Researcher: A tryptophan on a strand, amid methionines and leucines, marks this site on the Activator of Hsp90 ATPase homologue 1/2-like C-terminal domain-containing protein from Chloroflexota.

The target is: MPSIHINAPTEQVFEAMCDLTRHAKWAAHDISIEASQEGPPAVGSTYASSHQGKTPDQLTVTEMRPNERFSFRSVMANKWELDFTMTVSQQVEGTLVTRGGKVTKIPLLMAPMKLLVAMASGGPEKKFLNNMKAELEAPAG

The starting 65-residue minibinder is: MDLEELLDELDEEEMAEIEEIMKKILEIRKTYPDEEEAEEAIAELMKRHPGLSAKIQALAELLFH

Co-folded model of the target and the binder:
Amino acid sequence: MPSIHINAPTEQVFEAMCDLTRHAKWAAHDISIEASQEGPPAVGSTYASSHQGKTPDQLTVTEMRPNERFSFRSVMANKWELDFTMTVSQQVEGTLVTRGGKVTKIPLLMAPMKLLVAMASGGPEKKFLNNMKAELEAPAG
Amino acid sequence: MDLEELLDELDEEEMAEIEEIMKKILEIRKTYPDEEEAEEAIAELMKRHPGLSAKIQALAELLFH
């Protein structure tokens, strides 16, 4: 599971992490994410994630443990589903962040792709964490 | 390129190539119980399939954003 150290307080890192609309800034490719409801994030909150105006993926928050753990499910076009979990833990200085995604549903015809895609996931996951680190460690603008 | 476009670009020959690679990966994991040796052998296998490897990487970027 990819991890990164972010030189920022754990509470600040978690507040950013649990806001899925901010994940659009950190994603490995150009996307937008919009909340489907008003109010603070909670288990059951839903979001639409779209790339270039295509049919959006549907995101649902599945777990939220303050200052510890945040999980969500992505339901994508062509019936792929992924579960993502992110964690934070306080270090002597800053915060250790982990992020892991898992393919949980895949069309039967595409089943051979599941292992190959999982093996290739490290690059995108590391890129996400690096972009998150860069934003959260940047001077206030 | 989005997920639908990338998936539409995989033809029958590429799907068959994927299945062949999967069989070879399973054999590698049986042959090399040491994780580092298995990973090295898989990396060598994927070098022989550069076009498909690039498509798998693009797909992973779309899925694991």
């Amino acid at each position: 599971m990819p991890s990164i150290h972010i030189n920022a307080p754990t509470e600040q890192v978690f507040e950013a992490m649990c806001d899925l609309t901010r994940h659009a800034k950190w994603a490995a490719h150009d996307i937008s994410i919009e909340a489907s409801q008003e109010g603070p994030p909670a288990v059951g909150s839903t979001y639409a994630s779209s790339h270039q105006g295509k049919t959006p993926d549907q995101l649902t928050v599945t777990e939220m443990r303050p200052n510890e753990r945040f999980s969500f499910r992505s339901v994508m076009a062509n019936k792929w589903e992924l579960d993502f979990t992110m964690t934070v833990s306080q270090q002597v200085e800053g915060t250790l962040v982990t992020r892991g995604g898992k393919v949980t549903k895949i069309p039967l015809l595409m089943a051979p792709m599941k292992l190959l895609v999982a093996m290739a996931s490290g690059g995108p996951e590391k890129k996400f964490l690096n972009n998150m680190k860069a934003e959260l460690e940047a001077p206030a603008g | 390129m989005d997920l639908e476009e990338l998936l539409d670009e995989l033809d029958e020959e590429e799907m068959a190539e994927i299945e062949e690679i999967m069989k070879k990966i399973l054999e590698i994991r049986k042959t090399y119980p040491d994780e580092e040796e298995a990973e090295e052998a898989i990396a060598e296998l994927m070098k022989r399939h550069p076009g498909l490897s690039a498509k798998i990487q693009a797909l992973a970027e779309l899925l694991f954003h």

Modeller: Every structure and binding effect we discuss is computed, not measured.

Researcher: The binder's Leu3 rests against the target's Met76. What is the expected effect of Leu3Ile?

Modeller: Essentially none, so Leu3 stays. Ile3 keeps Met76 and adds target Asn78, while binder Met22 loses target Pro112.

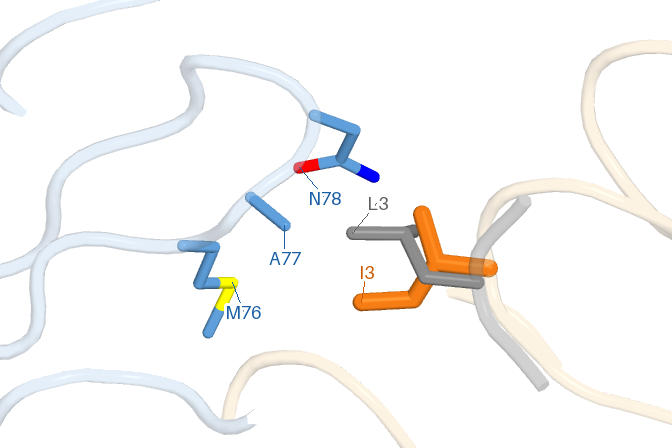
Leu3Ile, old side chain gray and new orange, with target Met76, Ala77 and Asn78 in blue. In every panel, a dashed line is a polar contact in that particular model; only those that persist from model to model count as bonds in the text.

Researcher: Consider Leu7Ala, Ile18Val and Leu63Gln. On the target, Leu7 grazes Asn78, Trp80 and Met110; Ile18 meets Pro112 and Met113; Leu63 contacts Met76, Trp80, Leu82 and Val117. Do they raise, lower or preserve binding?

Modeller: They lower predicted binding greatly and are dropped. No reliable pose emerges. Polar glutamine probably suits that greasy pocket poorly, though no substitution is isolated.

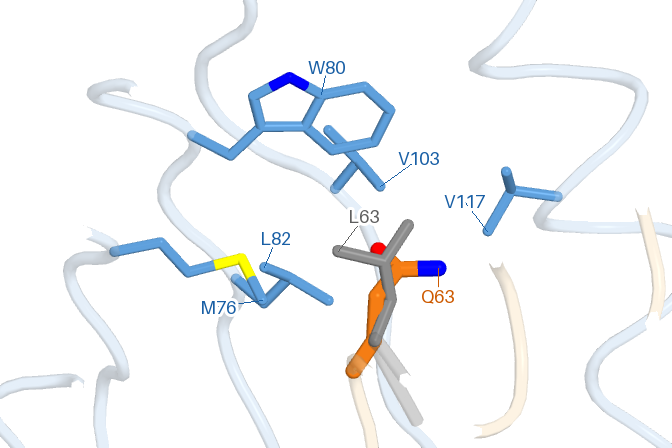
Leu63Gln with target Met76, Trp80, Leu82 and Val117.

Researcher: Binder Glu4 has no steady contact. How does binding shift with Glu4Gln?

Modeller: It hardly shifts in the prediction, so Glu4 stays. Gln4 only brushes target Asn78.

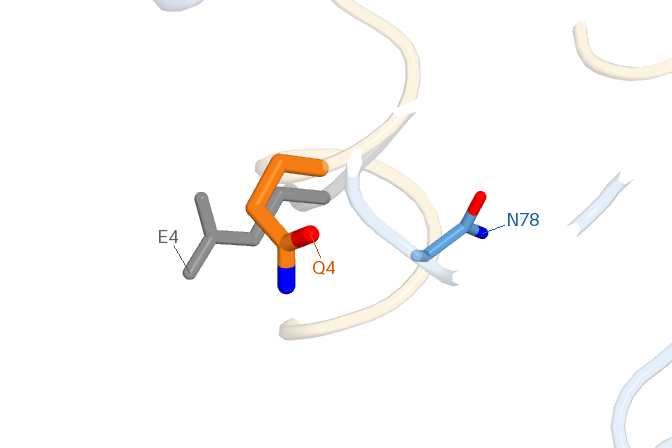
Glu4Gln with target Asn78.

Researcher: Met1 grazes target His51, and Ile42 meets target Met119. Do Met1Lys and Ile42His favour binding or disfavour it?

Modeller: Neither, the prediction suggests, so both are left behind. His42 keeps Met119, Lys1 stays peripheral, and binder Ile25 gains target Leu116.

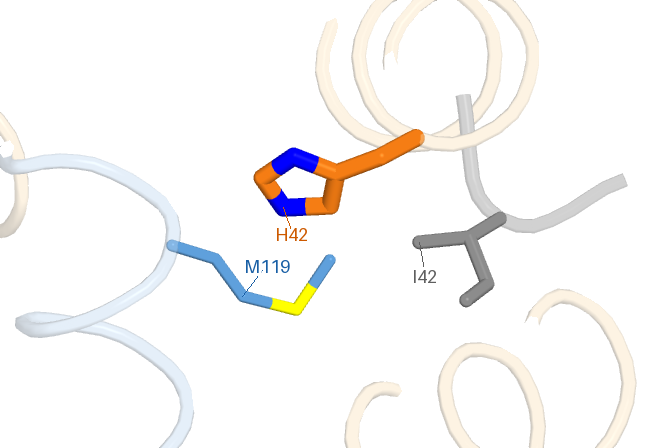
Ile42His with target Met119.

Researcher: Leu62 leans on target His29. Could Leu62Arg cost some grip?

Modeller: No, the modelled grip stays much as before, and Leu62 remains. Arg62 hydrogen-bonds to target His51 and forms a salt bridge with target Asp57, perhaps only repaying the lost packing.

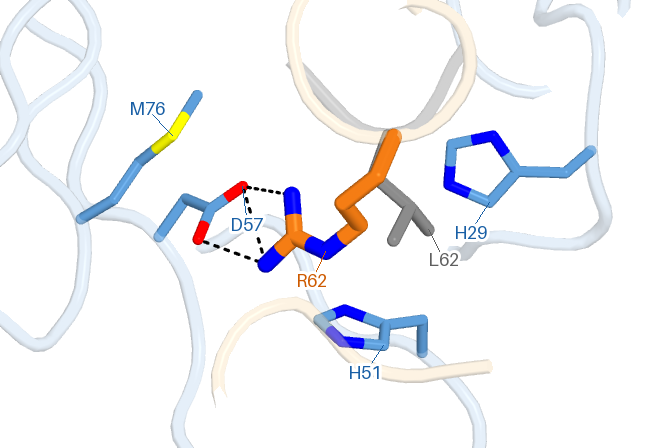
Leu62Arg with target His29, His51 and Asp57.

Researcher: Met22 touches target Pro112, Leu115 and Leu116, and His65 touches target Ile31. True or false: Met22Glu with His65Pro weakens binding.

Modeller: False; predicted binding barely moves, and neither is kept. Glu22 retains Pro112 and Leu115, while Pro65 makes only glancing contacts.

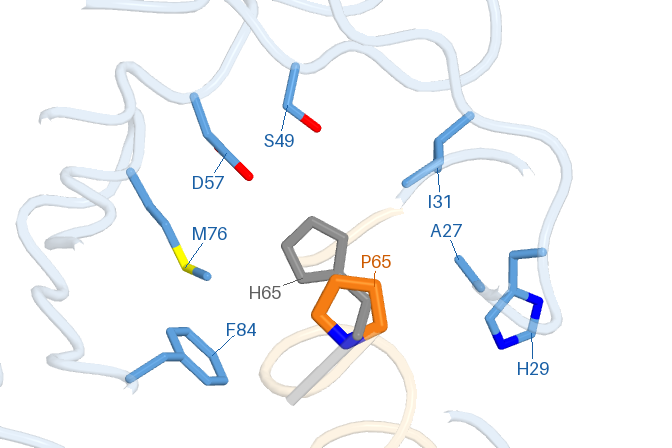
His65Pro with target Ala27, Ile31 and Phe84.

Researcher: Leu62 and Leu63 sit as described. Phe64 nestles among target Leu82, Phe84, Gly101, Val103, Val117, Ser121 and Pro124, its backbone hydrogen-bonded to Arg99. What should Leu62Gln, Leu63Glu and Phe64Leu do?

Modeller: They are expected to diminish binding sharply and are discarded. There is no dependable pose. Burying a charge and removing an aromatic ring could both contribute.

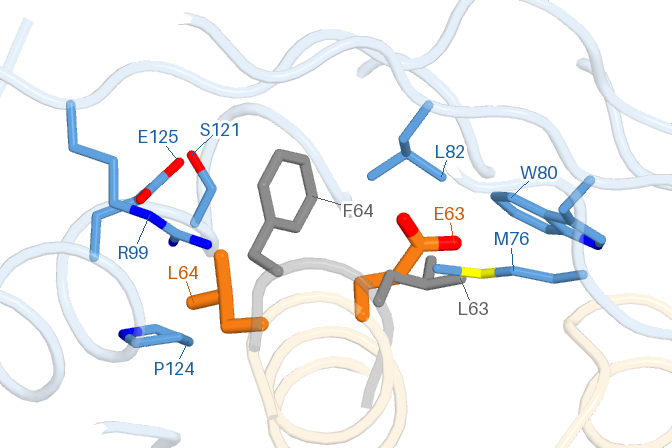
Phe64Leu and Leu63Glu laid onto the earlier design's pose, with target Met76, Trp80, Leu82 and Arg99.

Researcher: Consider Ile21His, Arg29Met and Leu63Ile. Ile21 grazes target Leu116, Arg29 meets target Leu115, and Leu63 occupies its pocket. Is binding raised, lowered or preserved?

Modeller: Lowered, by prediction, so the start remains the best design so far. The pose is uncertain. The pocket may prefer leucine's shape to branched isoleucine, but the other substitutions could be responsible.

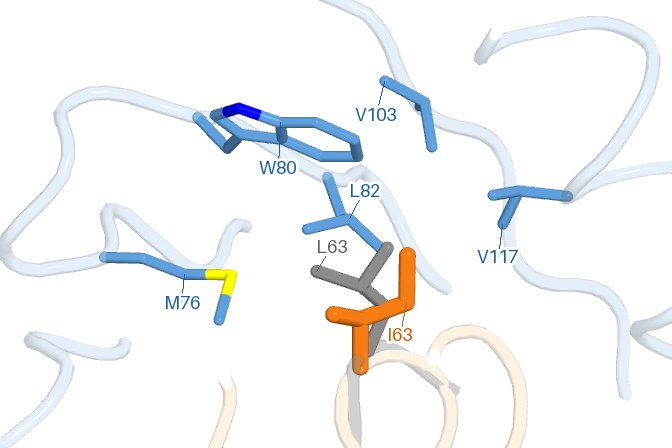
Leu63Ile with target Met76, Trp80, Leu82 and Val117.

Researcher: Glu19, in the second helix, lies against target Pro112. How does Glu19Thr shift binding?

Modeller: Predicted binding shifts upward, and this carries forward. Thr19 keeps Pro112. Binder Leu10 and Met15 gain target Met113, and Leu26 gains target Leu115, though Met22 loses target Leu116. A short, uncharged residue may let the helix settle against this nonpolar surface.

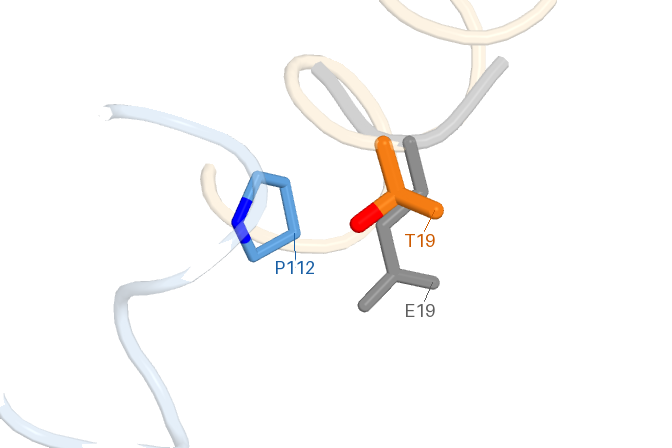
Glu19Thr with target Pro112.

Researcher: Asp2 touches target Lys54. His65 touches target Ile31 and now shares a backbone hydrogen bond with target Ala28. Do Asp2Asn and His65Ser favour binding?

Modeller: They favour it in the model, and both are kept. Ser65 hydrogen-bonds to Ala28's backbone, while Asn2 only skims Lys54. Glu4 gains a hydrogen bond to target Thr55, and Phe64 reaches target Glu125. Either end could explain the gain.

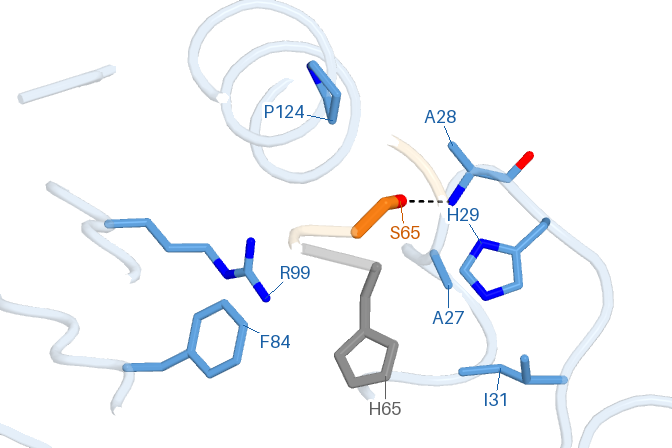
His65Ser with target Ala28, His29 and Ile31.

Researcher: Met22 still covers target Pro112 and Leu115. Could Met22Ala loosen the grip?

Modeller: No, the predicted grip tightens, giving the best design so far. Ala22 scarcely reaches either residue, and Glu4's bond to target Thr55 disappears. The contacts don't explain this gain.

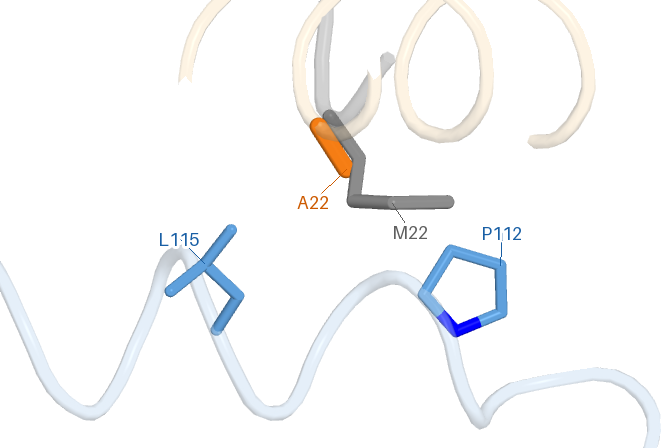
Met22Ala with target Pro112 and Leu115.

Researcher: Binder Ala41 has no steady target contact. True or false: Ala41His weakens binding.

Modeller: False; computed binding barely changes, so Ala41 stays. His41 finds no partner either, which is probably why.

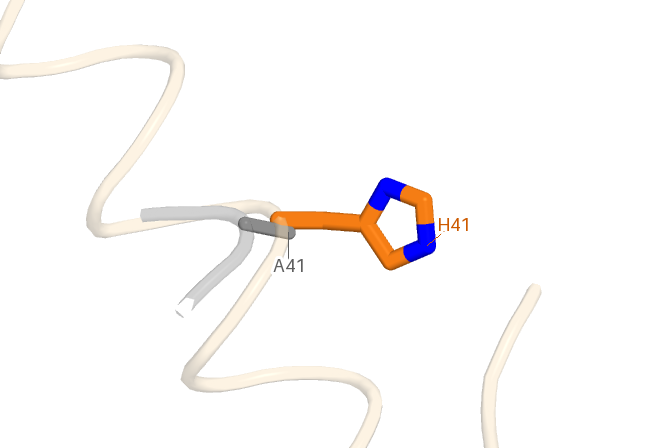
Ala41His, with no target residue close enough to draw.

Researcher: Gln57, in the binder's fourth helix, brushes target Ala120. What is expected of Gln57Trp?

Modeller: It is expected to diminish binding and is dropped. Trp57 does pack against Ala120, so the contacts leave the loss unexplained. The ring may be too bulky here.

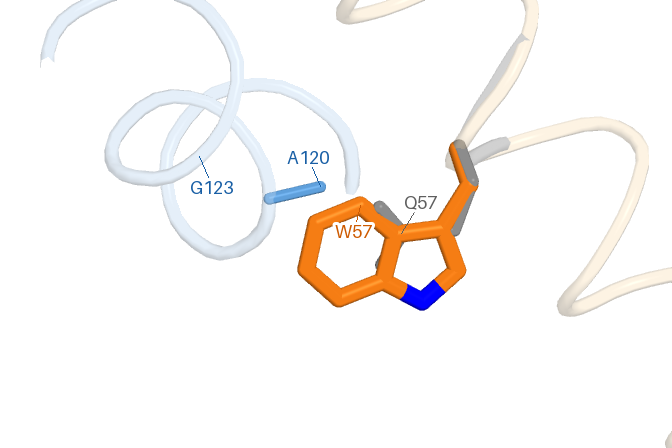
Gln57Trp with target Ala120 and Gly123.

Researcher: Consider Ile25Val, Met46Phe and Ser53Ile. Ile25 contacts target Leu115, Leu116 and Met119, while the others lack steady contacts. Does this step raise, lower or preserve binding?

Modeller: It raises predicted binding, and all three carry forward. Val25 gives up Leu116, Phe46 reaches Leu116 and Met119, and Ile53 has no steady contact. The ring plausibly covers that hydrophobic patch better, but the credit can't be separated.

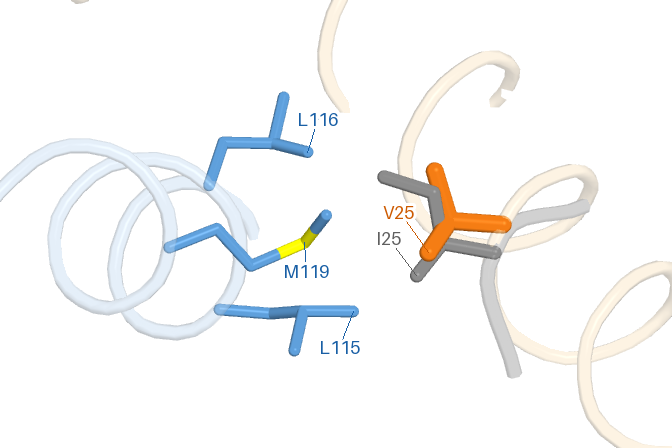
Ile25Val with target Leu115, Leu116 and Met119.

Researcher: Leu3 rests on target Met76, and Leu10 on target Met113. How does binding shift with Leu3Ala and Leu10Ile?

Modeller: Upward, as modelled, and both are kept. Ala3 just grazes Met76, Ile10 keeps Met113, and some packing elsewhere goes. Binder Glu5 gains a salt bridge to target Lys54, so the first helix may sit more favourably.

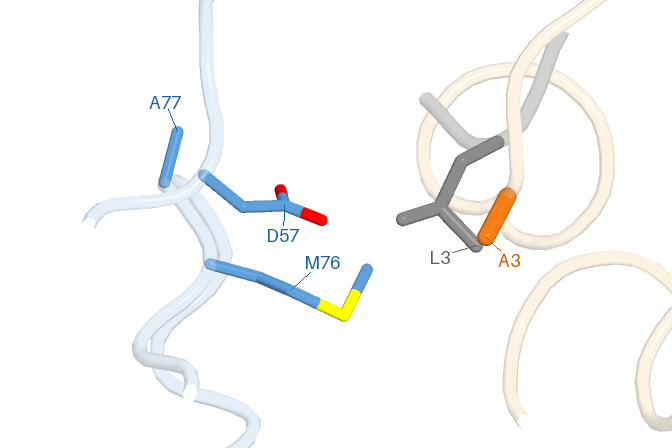
Leu3Ala with target Asp57, Met76 and Ala77.

Researcher: Met1 skims target His51 and Lys54, Glu61 forms a salt bridge with target Lys127, and Leu62 meets target His29. Do Met1Lys, Glu61Asp and Leu62Ala favour binding or disfavour it?

Modeller: Neither, by prediction, so none is kept. The bridge and the His29 contact vanish, perhaps offset by gains such as binder Gln57's hydrogen bond to the backbone of target Ala120.

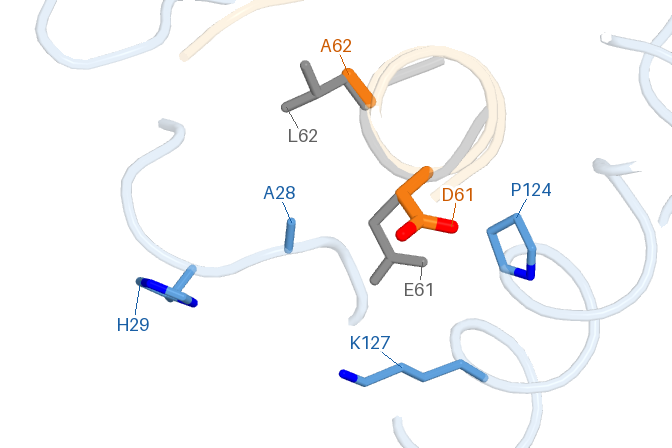
Glu61Asp and Leu62Ala with target His29, Pro124 and Lys127.

Researcher: Which design is best overall?

Modeller: The one carrying Asp2Asn, Leu3Ala, Leu10Ile, Glu19Thr, Met22Ala, Ile25Val, Met46Phe, Ser53Ile and His65Ser. It is predicted to bind far better than the start, with a confidently modelled interface.

Its sequence is: MNAEELLDEIDEEEMAEITEIAKKVLEIRKTYPDEEEAEEAIAELFKRHPGLIAKIQALAELLFS

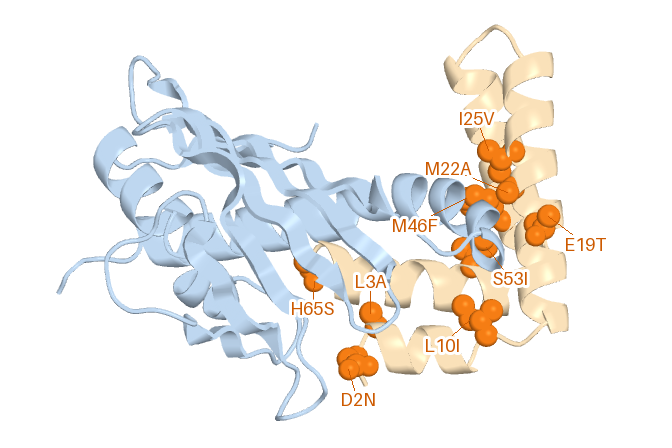
The final complex, target pale blue and binder pale orange, with side chains that differ from the start as orange spheres.

Researcher: What does this target want from a binder?

Modeller: The predictions favour hydrophobic anchors on the fourth helix: Leu63 against target Met76, Trp80 and Leu82, and aromatic Phe64 against target Leu82, Phe84 and Val117. Every step that replaces Leu63 fares worse, though none changes it alone.

They also favour nonpolar cover for the target's helical stretch from Met110 to Met119, supplied by binder residues including Leu7, Ile10, Met15, Ile18, Val25, Phe46 and Ile56. Small residues suit binder positions 19 and 22, beside target Pro112, while position 62 is tolerant. The predictions argue against polar or charged anchors, against tryptophan at binder position 57, and against assuming that an added salt bridge makes a better design.